Biochemist: Let's begin with the two sequences. The target is a YdeI/OmpD-associated family protein, possibly just one domain of it: MKAYIHEAIEVEKAGLKVDVNKNIELNIPEELQKKFDEIPALKTAFEALTPGRQRAYTLYFSQAKQSKTRESRVEKYVQKILDGKGLKD
The binder is a nanobody, numbered sequentially along the chain shown: EVQLQASGGGLVQPGGSLRLSCAASGITVSDYAMSWYRQAPGKQREVVATISRNGKTNYQDSVEGRFTISRDMAKNTVYLQMNSLKPEDTAVYFCNAITSDGRILLYWGQGTQVTVSS

A model of the two together, with the target as the first chain:
Amino acid sequence: MKAYIHEAIEVEKAGLKVDVNKNIELNIPEELQKKFDEIPALKTAFEALTPGRQRAYTLYFSQAKQSKTRESRVEKYVQKILDGKGLKD
Amino acid sequence: EVQLQASGGGLVQPGGSLRLSCAASGITVSDYAMSWYRQAPGKQREVVATISRNGKTNYQDSVEGRFTISRDMAKNTVYLQMNSLKPEDTAVYFCNAITSDGRILLYWGQGTQVTVSS
Repeated sequence: MKAYIHEAIEVEKAGLKVDVNKNIELNIPEELQKKFDEIPALKTAFEALTPGRQRAYTLYFSQAKQSKTRESRVEKYVQKILDGKGLKD
Repeated sequence: EVQLQASGGGLVQPGGSLRLSCAASGITVSDYAMSWYRQAPGKQREVVATISRNGKTNYQDSVEGRFTISRDMAKNTVYLQMNSLKPEDTAVYFCNAITSDGRILLYWGQGTQVTVSS
């Protein structure tokens, strides 16, 4: 019985560390994710941006409290993202 | 009226090459982000390459290094040079334009069939 408990504890520790690191990266707003589904080319271009540029866009889109405003912000920046440019470029 | 006509597909052996063409009328290709998509039987349509208005390119991971998207302004045409072709590249290929509001202009037509088989 003790060997099974020891193995379970080691697996949980390894999994927990990996999960914590992944949970910190990005919080993609629903409106941006929806646009990625509609325009797969946009997703490819966004993923090619530097992490700092990805964070800047995500924060800017998410700051709007209304979904309609978040959608409008995403639409305004589709072409700039496709051009490989950051929010302030 | 906007028309995008894809052509240049065919049957090719693994490791071979093809160049697809997308002749545009009704738009100027440099005013839009232009993309190539492909769809294999029973699969969802997927983007393989995009060229932005400013000429920046992006590729699906599985084709990067093998495919090159380009455009010829004098001919108002977008190309997809496909090298080192693999059986998994077998699909119907389509071109489209992404409008200023982020919609895709998918021009209807059959696309162009690419078949990679021994």
Where do they meet, and how do we know?

Structural biologist: Everything here is computed, not measured: a structure prediction model supplied the poses, and each mutation was judged by comparing its predicted interface with the template's. Whether any version really binds is unknown. In the starting pose, the nanobody covers a mostly greasy patch with a polar edge. The binder's framework residues Y37 and V47 rest on the target's P40, and V47 also reaches the target's A41. A33 in CDR1 sits against the target's L82, and in CDR3, I98 contacts the target's I39 and L82 while I104 meets I39. At the polar edge, CDR2 supplies R53, which lies on the target's Q79 and forms a salt bridge with its D83. S52 also contacts D83, and K56 touches G84.

Biochemist: Take CDR3 first. What does G102M do?

Structural biologist: The mutant is less likely to bind, by the model. G102 only grazes the target's I39, and with M102 the model no longer settles on a clear pose. Perhaps the much larger side chain is hard to fit where glycine was. The template stays as it was.

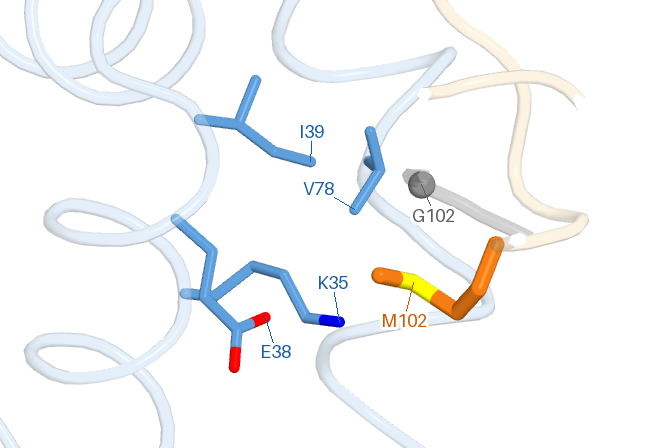
Close-up of G102M, with the old side chain gray, the new one orange and the target's K35, E38, I39 and V78 blue. In every panel, a dashed line is a polar contact in that particular model; only those that persist from model to model count as bonds in the text.

Biochemist: And I98F, also in CDR3?

Structural biologist: It is predicted to be very harmful. I98 sits against the target's I39 and L82, and the F98 mutant has no reliable pose. Both side chains are hydrophobic, so greasiness isn't the issue; the bulkier aromatic ring may simply not fit. I98 remains.

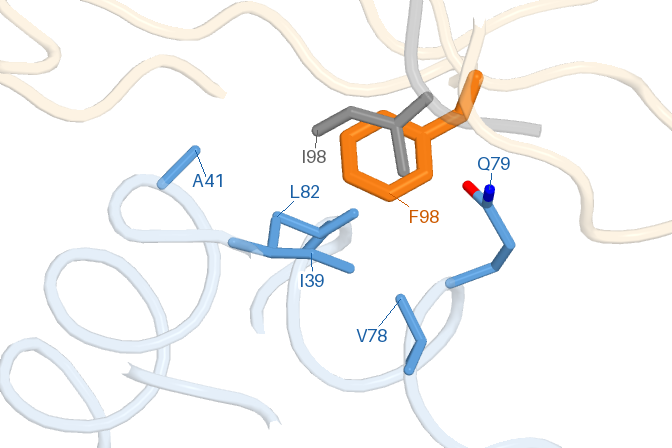
Close-up of I98F with the target's I39, A41, V78, Q79 and L82.

Biochemist: Next to it is T99. What about T99R?

Structural biologist: This mutant outperforms the template in silico, so R99 is carried forward. The contacts don't explain it: T99 and R99 each make only slight contact with the target's Q79, and the binder's V47 even loses its packing against the target's A41.

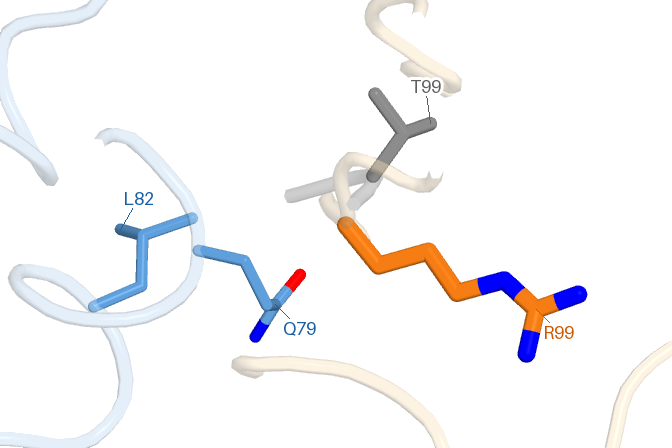
Close-up of T99R with the target's Q79 and L82.

Biochemist: One position further on, S100A?

Structural biologist: Predicted binding is essentially unchanged, and the template keeps S100. That residue rests on the target's V78, and its backbone hydrogen-bonds to Q79. A100 does both and also packs against Q79. The hydrogen bond plausibly survives because it comes from the backbone, not from the serine hydroxyl.

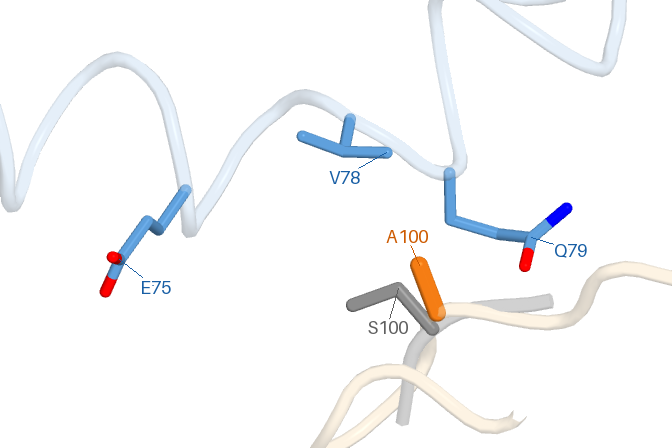
Close-up of S100A with the target's E75, V78 and Q79.

Biochemist: Later in the same loop, L105E?

Structural biologist: By the model, this mutant is more likely to bind, and E105 joins the template. Yet neither L105 nor E105 has a steady contact with the target, so the interface offers no explanation.

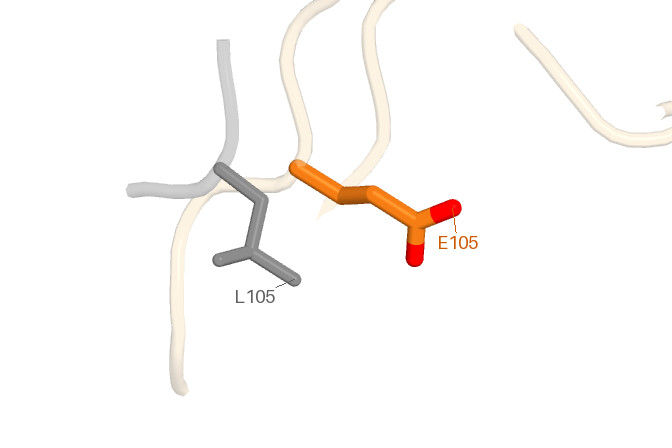
Close-up of L105E, where no target residue is close enough to be drawn.

Biochemist: Over to CDR1. How does A33K fare?

Structural biologist: Predicted binding is far weaker. A33 lies against the target's L82, and K33 leaves the model without a dependable pose. A likely reason is that a charged side chain is poorly suited to a hydrophobic leucine. A33 stays.

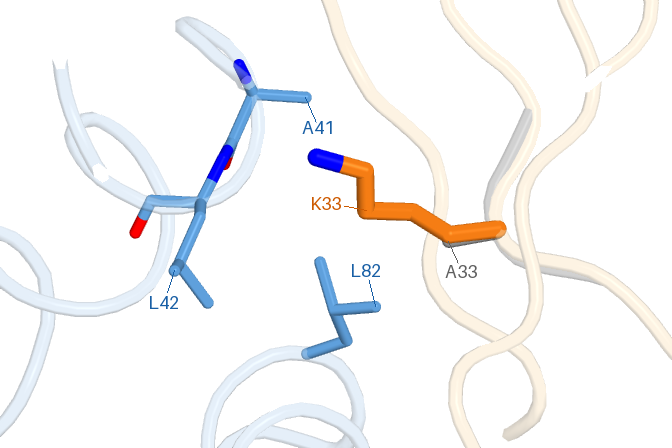
Close-up of A33K with the target's A41, L42 and L82.

Biochemist: In CDR2, what does R53G do?

Structural biologist: The modelled interaction gets much weaker. R53 covers the target's Q79 and forms a salt bridge with D83, whereas G53 merely brushes D83. Glycine has neither the charge nor the reach to replace those contacts, which probably accounts for the loss. R53 is retained.

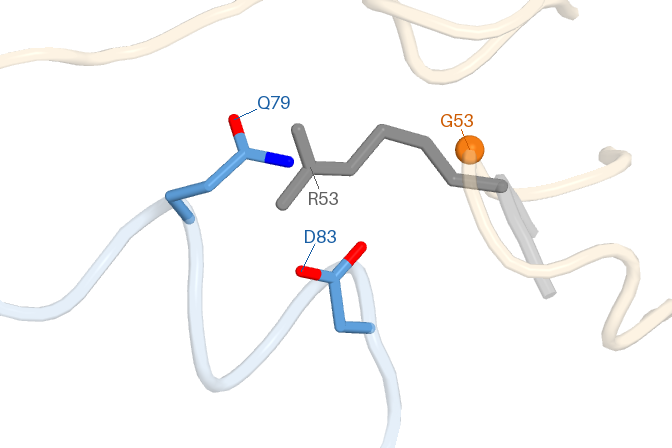
Close-up of R53G with the target's Q79 and D83.

Biochemist: Now a group: T50M, S52K and R53K in CDR2, together with I98L in CDR3.

Structural biologist: Together they underperform the template badly in silico. T50 has slight contact with the target's A41 and T44, S52 sits on D83, R53 holds Q79 and D83, and I98 covers I39 and L82. In the mutant, none of these positions has a trustworthy pose. The set disturbs several contacts at once, so the blame can't be assigned to any one mutation. None is adopted.

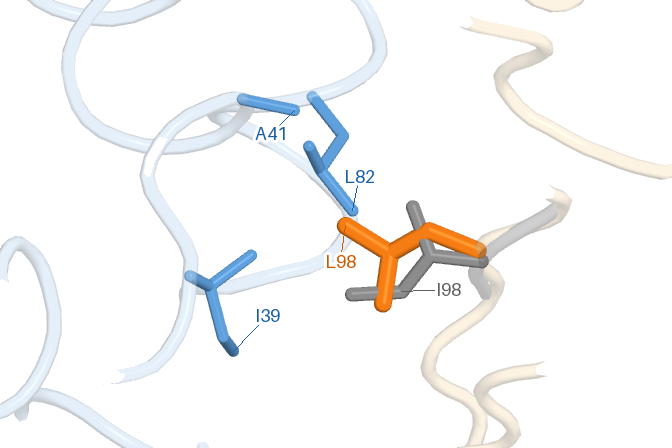
Close-up of I98L, from the four-mutation set, with the target's I39, A41 and L82.

Biochemist: Another group: K56F and N58E in CDR2, R99L and S100V in CDR3.

Structural biologist: This mutant is much less likely to bind, by the model, and the template is unchanged. Before the change, K56 just reaches the target's A48, N58 packs on T44, R99 grazes Q79, and S100 rests on V78 with its backbone bonded to Q79. Afterwards no clear pose remains. Which mutation matters most can't be told from the set.

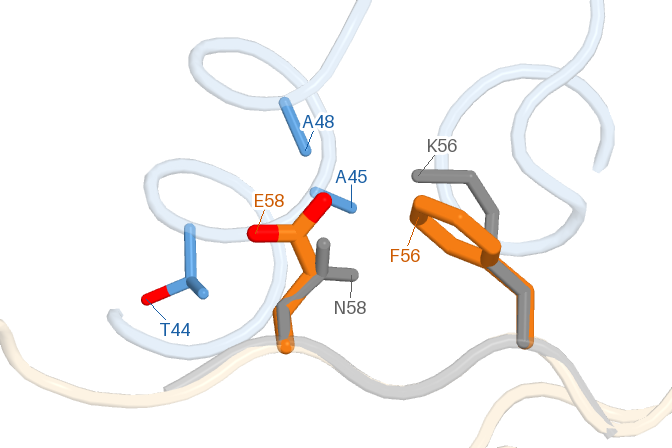
Close-up of K56F and N58E, from the four-mutation set, with the target's T44, A45 and A48.

Biochemist: What if position 53 keeps its positive charge, as in R53K alone?

Structural biologist: It is still predicted to be very harmful. R53 has its packing on the target's Q79 and its salt bridge to D83; K53 has only faint contact with either. The binder's V47 gains packing on the target's A41, and I104 on K35, but these don't make up for it. Positive charge alone seems insufficient here, perhaps because lysine lacks arginine's broad, flat end group. R53 stays.

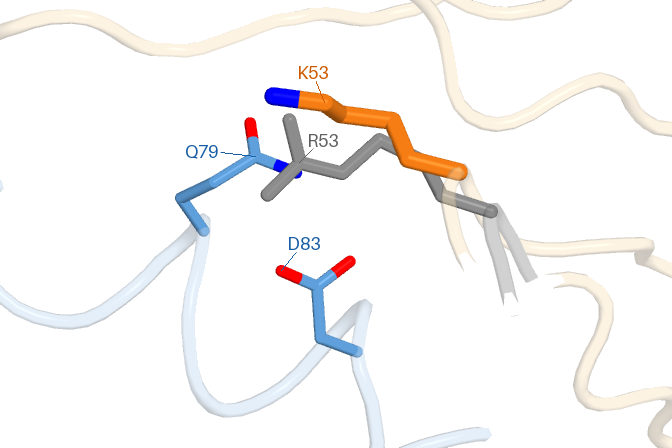
Close-up of R53K with the target's Q79 and D83.

Biochemist: And with the charge reversed, R53D?

Structural biologist: Predicted binding drops sharply. D53 does form a hydrogen bond to the target's Q79, but it places a negative charge near the negative D83, and repulsion is the likely problem. The binder's I98 also loses the target's L82. New packing by V47 on A41, N54 on D83 and K56 on G84 doesn't rescue the mutant, so R53 remains.

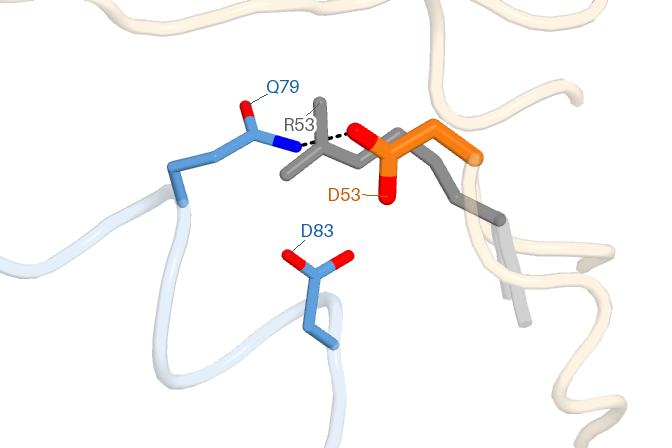
Close-up of R53D with the target's Q79 and D83.

Biochemist: Back to position 33, this time with A33F.

Structural biologist: The modelled interaction gets stronger, and F33 enters the template. A33 reaches only the target's L82, while F33 packs on A41, A45 and L82. The binder's Y37 and V47 also gain packing on A41. A large aromatic side chain can cover more of this greasy surface, which fits the prediction.

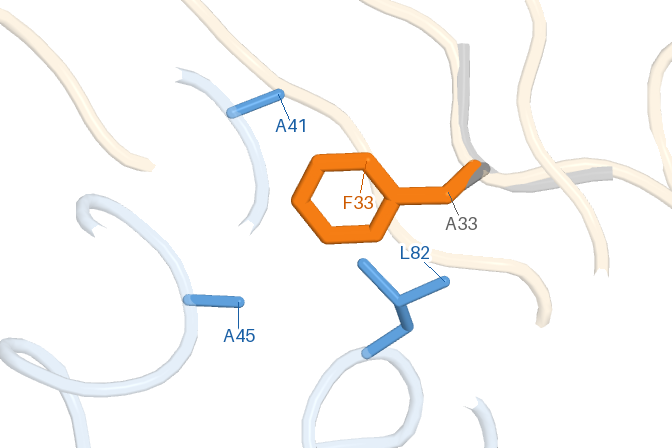
Close-up of A33F with the target's A41, A45 and L82.

Biochemist: Then four together: F33V and S35F in CDR1, N54E in CDR2, I98F in CDR3.

Structural biologist: The combination is predicted to be very harmful, and the template stands. It gives up F33's cover over the target's A41, A45 and L82 and replaces I98, which packs on I39 and L82. S35 and N54 had only marginal contacts, with A41 and D83. No firm pose survives. I98F was already harmful alone in an earlier template, so it may contribute, but the set doesn't separate the effects.

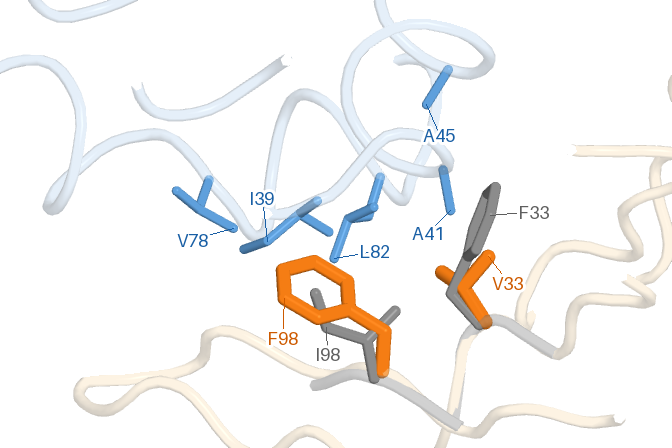
Close-up of F33V and I98F, from the four-mutation set, with the target's I39, A41, A45, V78 and L82.

Biochemist: Another four: F33A, S52F, R99T and L106E.

Structural biologist: This mutant falls far behind the template in silico. F33 had the broad packing just described, S52 and R99 lightly touched the target's L82 and Q79, and L106 had no steady contact. The model finds no convincing pose for the mutant. Losing the aromatic ring at 33 may matter, but the other three changes cloud the picture. All four are dropped.

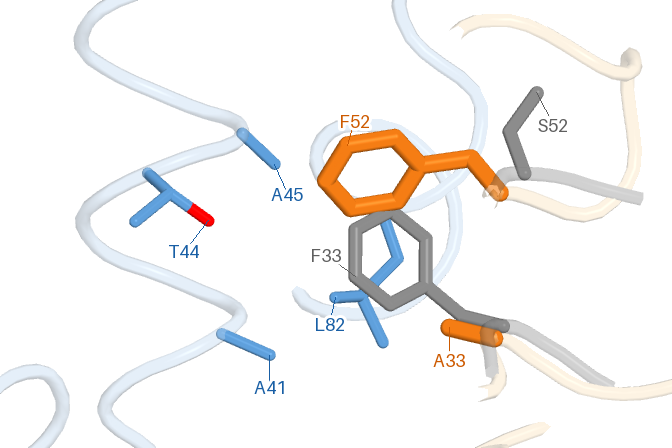
Close-up of F33A and S52F, from the four-mutation set, with the target's A41, T44, A45 and L82.

Biochemist: Does I98W, on its own, behave any differently from phenylalanine there?

Structural biologist: No, the mutant is much less likely to bind, by the model. I98 packs on the target's I39 and L82, and W98 has no reliable pose. As with F98, excess size is a reasonable suspicion. I98 stays.

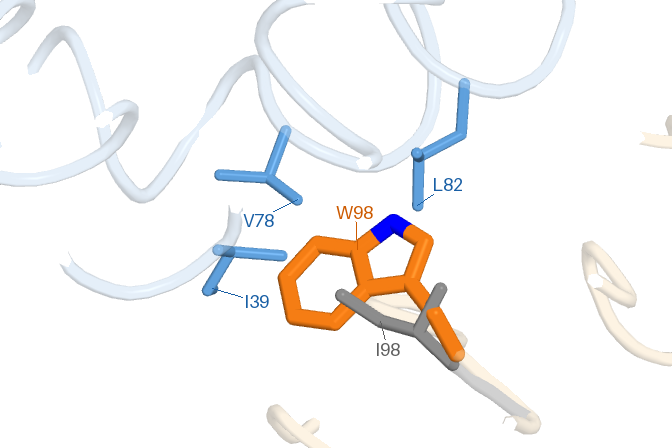
Close-up of I98W with the target's I39, V78 and L82.

Biochemist: One more set: S52N and N58I in CDR2, S100A and D101E in CDR3.

Structural biologist: Predicted binding is stronger, and all four mutations are carried forward. N52's side chain hydrogen-bonds to the backbone of the target's D83, where S52 only skimmed L82. I58 packs on T44 and A48, which N58 barely met. A100 keeps the backbone hydrogen bond to Q79 and adds packing there, and E101 packs on Q79, where D101 had no steady contact. The added contacts fit the gain, but how much each contributes is unknown. S100A alone made no difference in an earlier template.

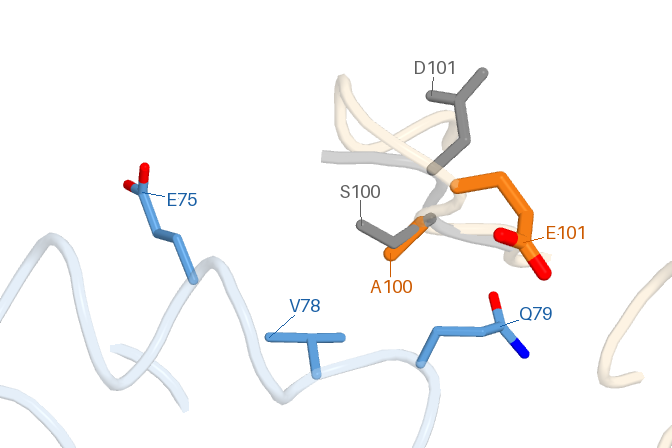
Close-up of S100A and D101E, from the four-mutation set, with the target's E75, V78 and Q79.

Biochemist: And I104V, in CDR3?

Structural biologist: The model sees hardly any difference, so the template keeps I104. Isoleucine packs on the target's I39, while the slightly smaller valine only grazes it. Both are hydrophobic, which may be why the thinner contact costs so little.

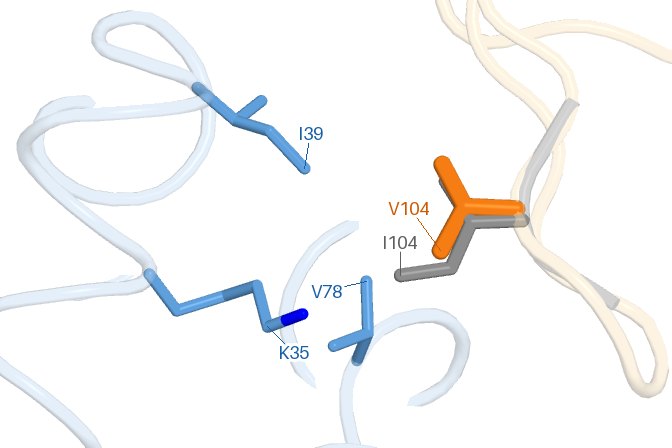
Close-up of I104V with the target's K35, I39 and V78.

Biochemist: So which design comes out on top?

Structural biologist: The template after the S52N, N58I, S100A and D101E set, which also carries T99R, L105E and A33F. It is predicted to bind far better than the start, with a confident interface, though that remains untested.
The best design: EVQLQASGGGLVQPGGSLRLSCAASGITVSDYFMSWYRQAPGKQREVVATINRNGKTIYQDSVEGRFTISRDMAKNTVYLQMNSLKPEDTAVYFCNAIRAEGRIELYWGQGTQVTVSS

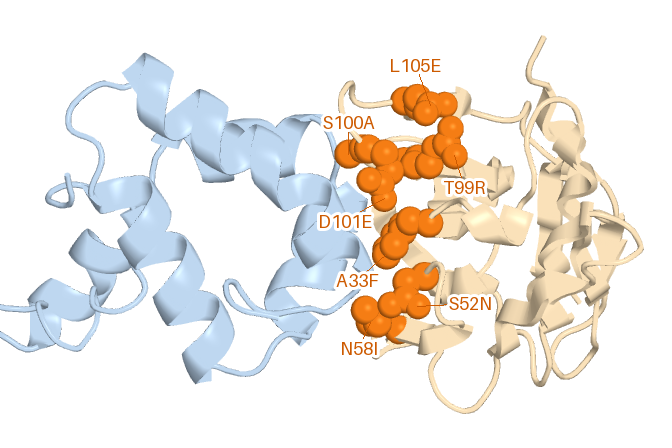
The whole final complex, target pale blue and binder pale orange, with the side chains that differ from the start as orange spheres.

Biochemist: What, then, does this target want from a binder?

Structural biologist: The predictions favor a greasy centre with a precise polar edge. At 33, they favor a large aromatic side chain over the target's A41, A45 and L82; alanine is weaker and lysine far worse. Y37 and V47 support that centre by packing on P40 and A41. At 98, isoleucine suits I39 and L82, and the wider phenylalanine and tryptophan are best avoided; leucine was tried only within a failed group. At 104, isoleucine and valine look interchangeable.

At the edge, position 53 calls for arginine, to pair with D83 and cover Q79. Glycine, lysine and aspartate all fail there in the model. Asparagine at 52, isoleucine at 58 and glutamate at 101 look favorable, but they were only tested together. At 100, serine and alanine do equally well, since the backbone makes the hydrogen bond to Q79. Methionine at 102 is disfavored. Arginine at 99 and glutamate at 105 are predicted to help for reasons the contacts don't show, so they are results to note rather than rules to apply elsewhere.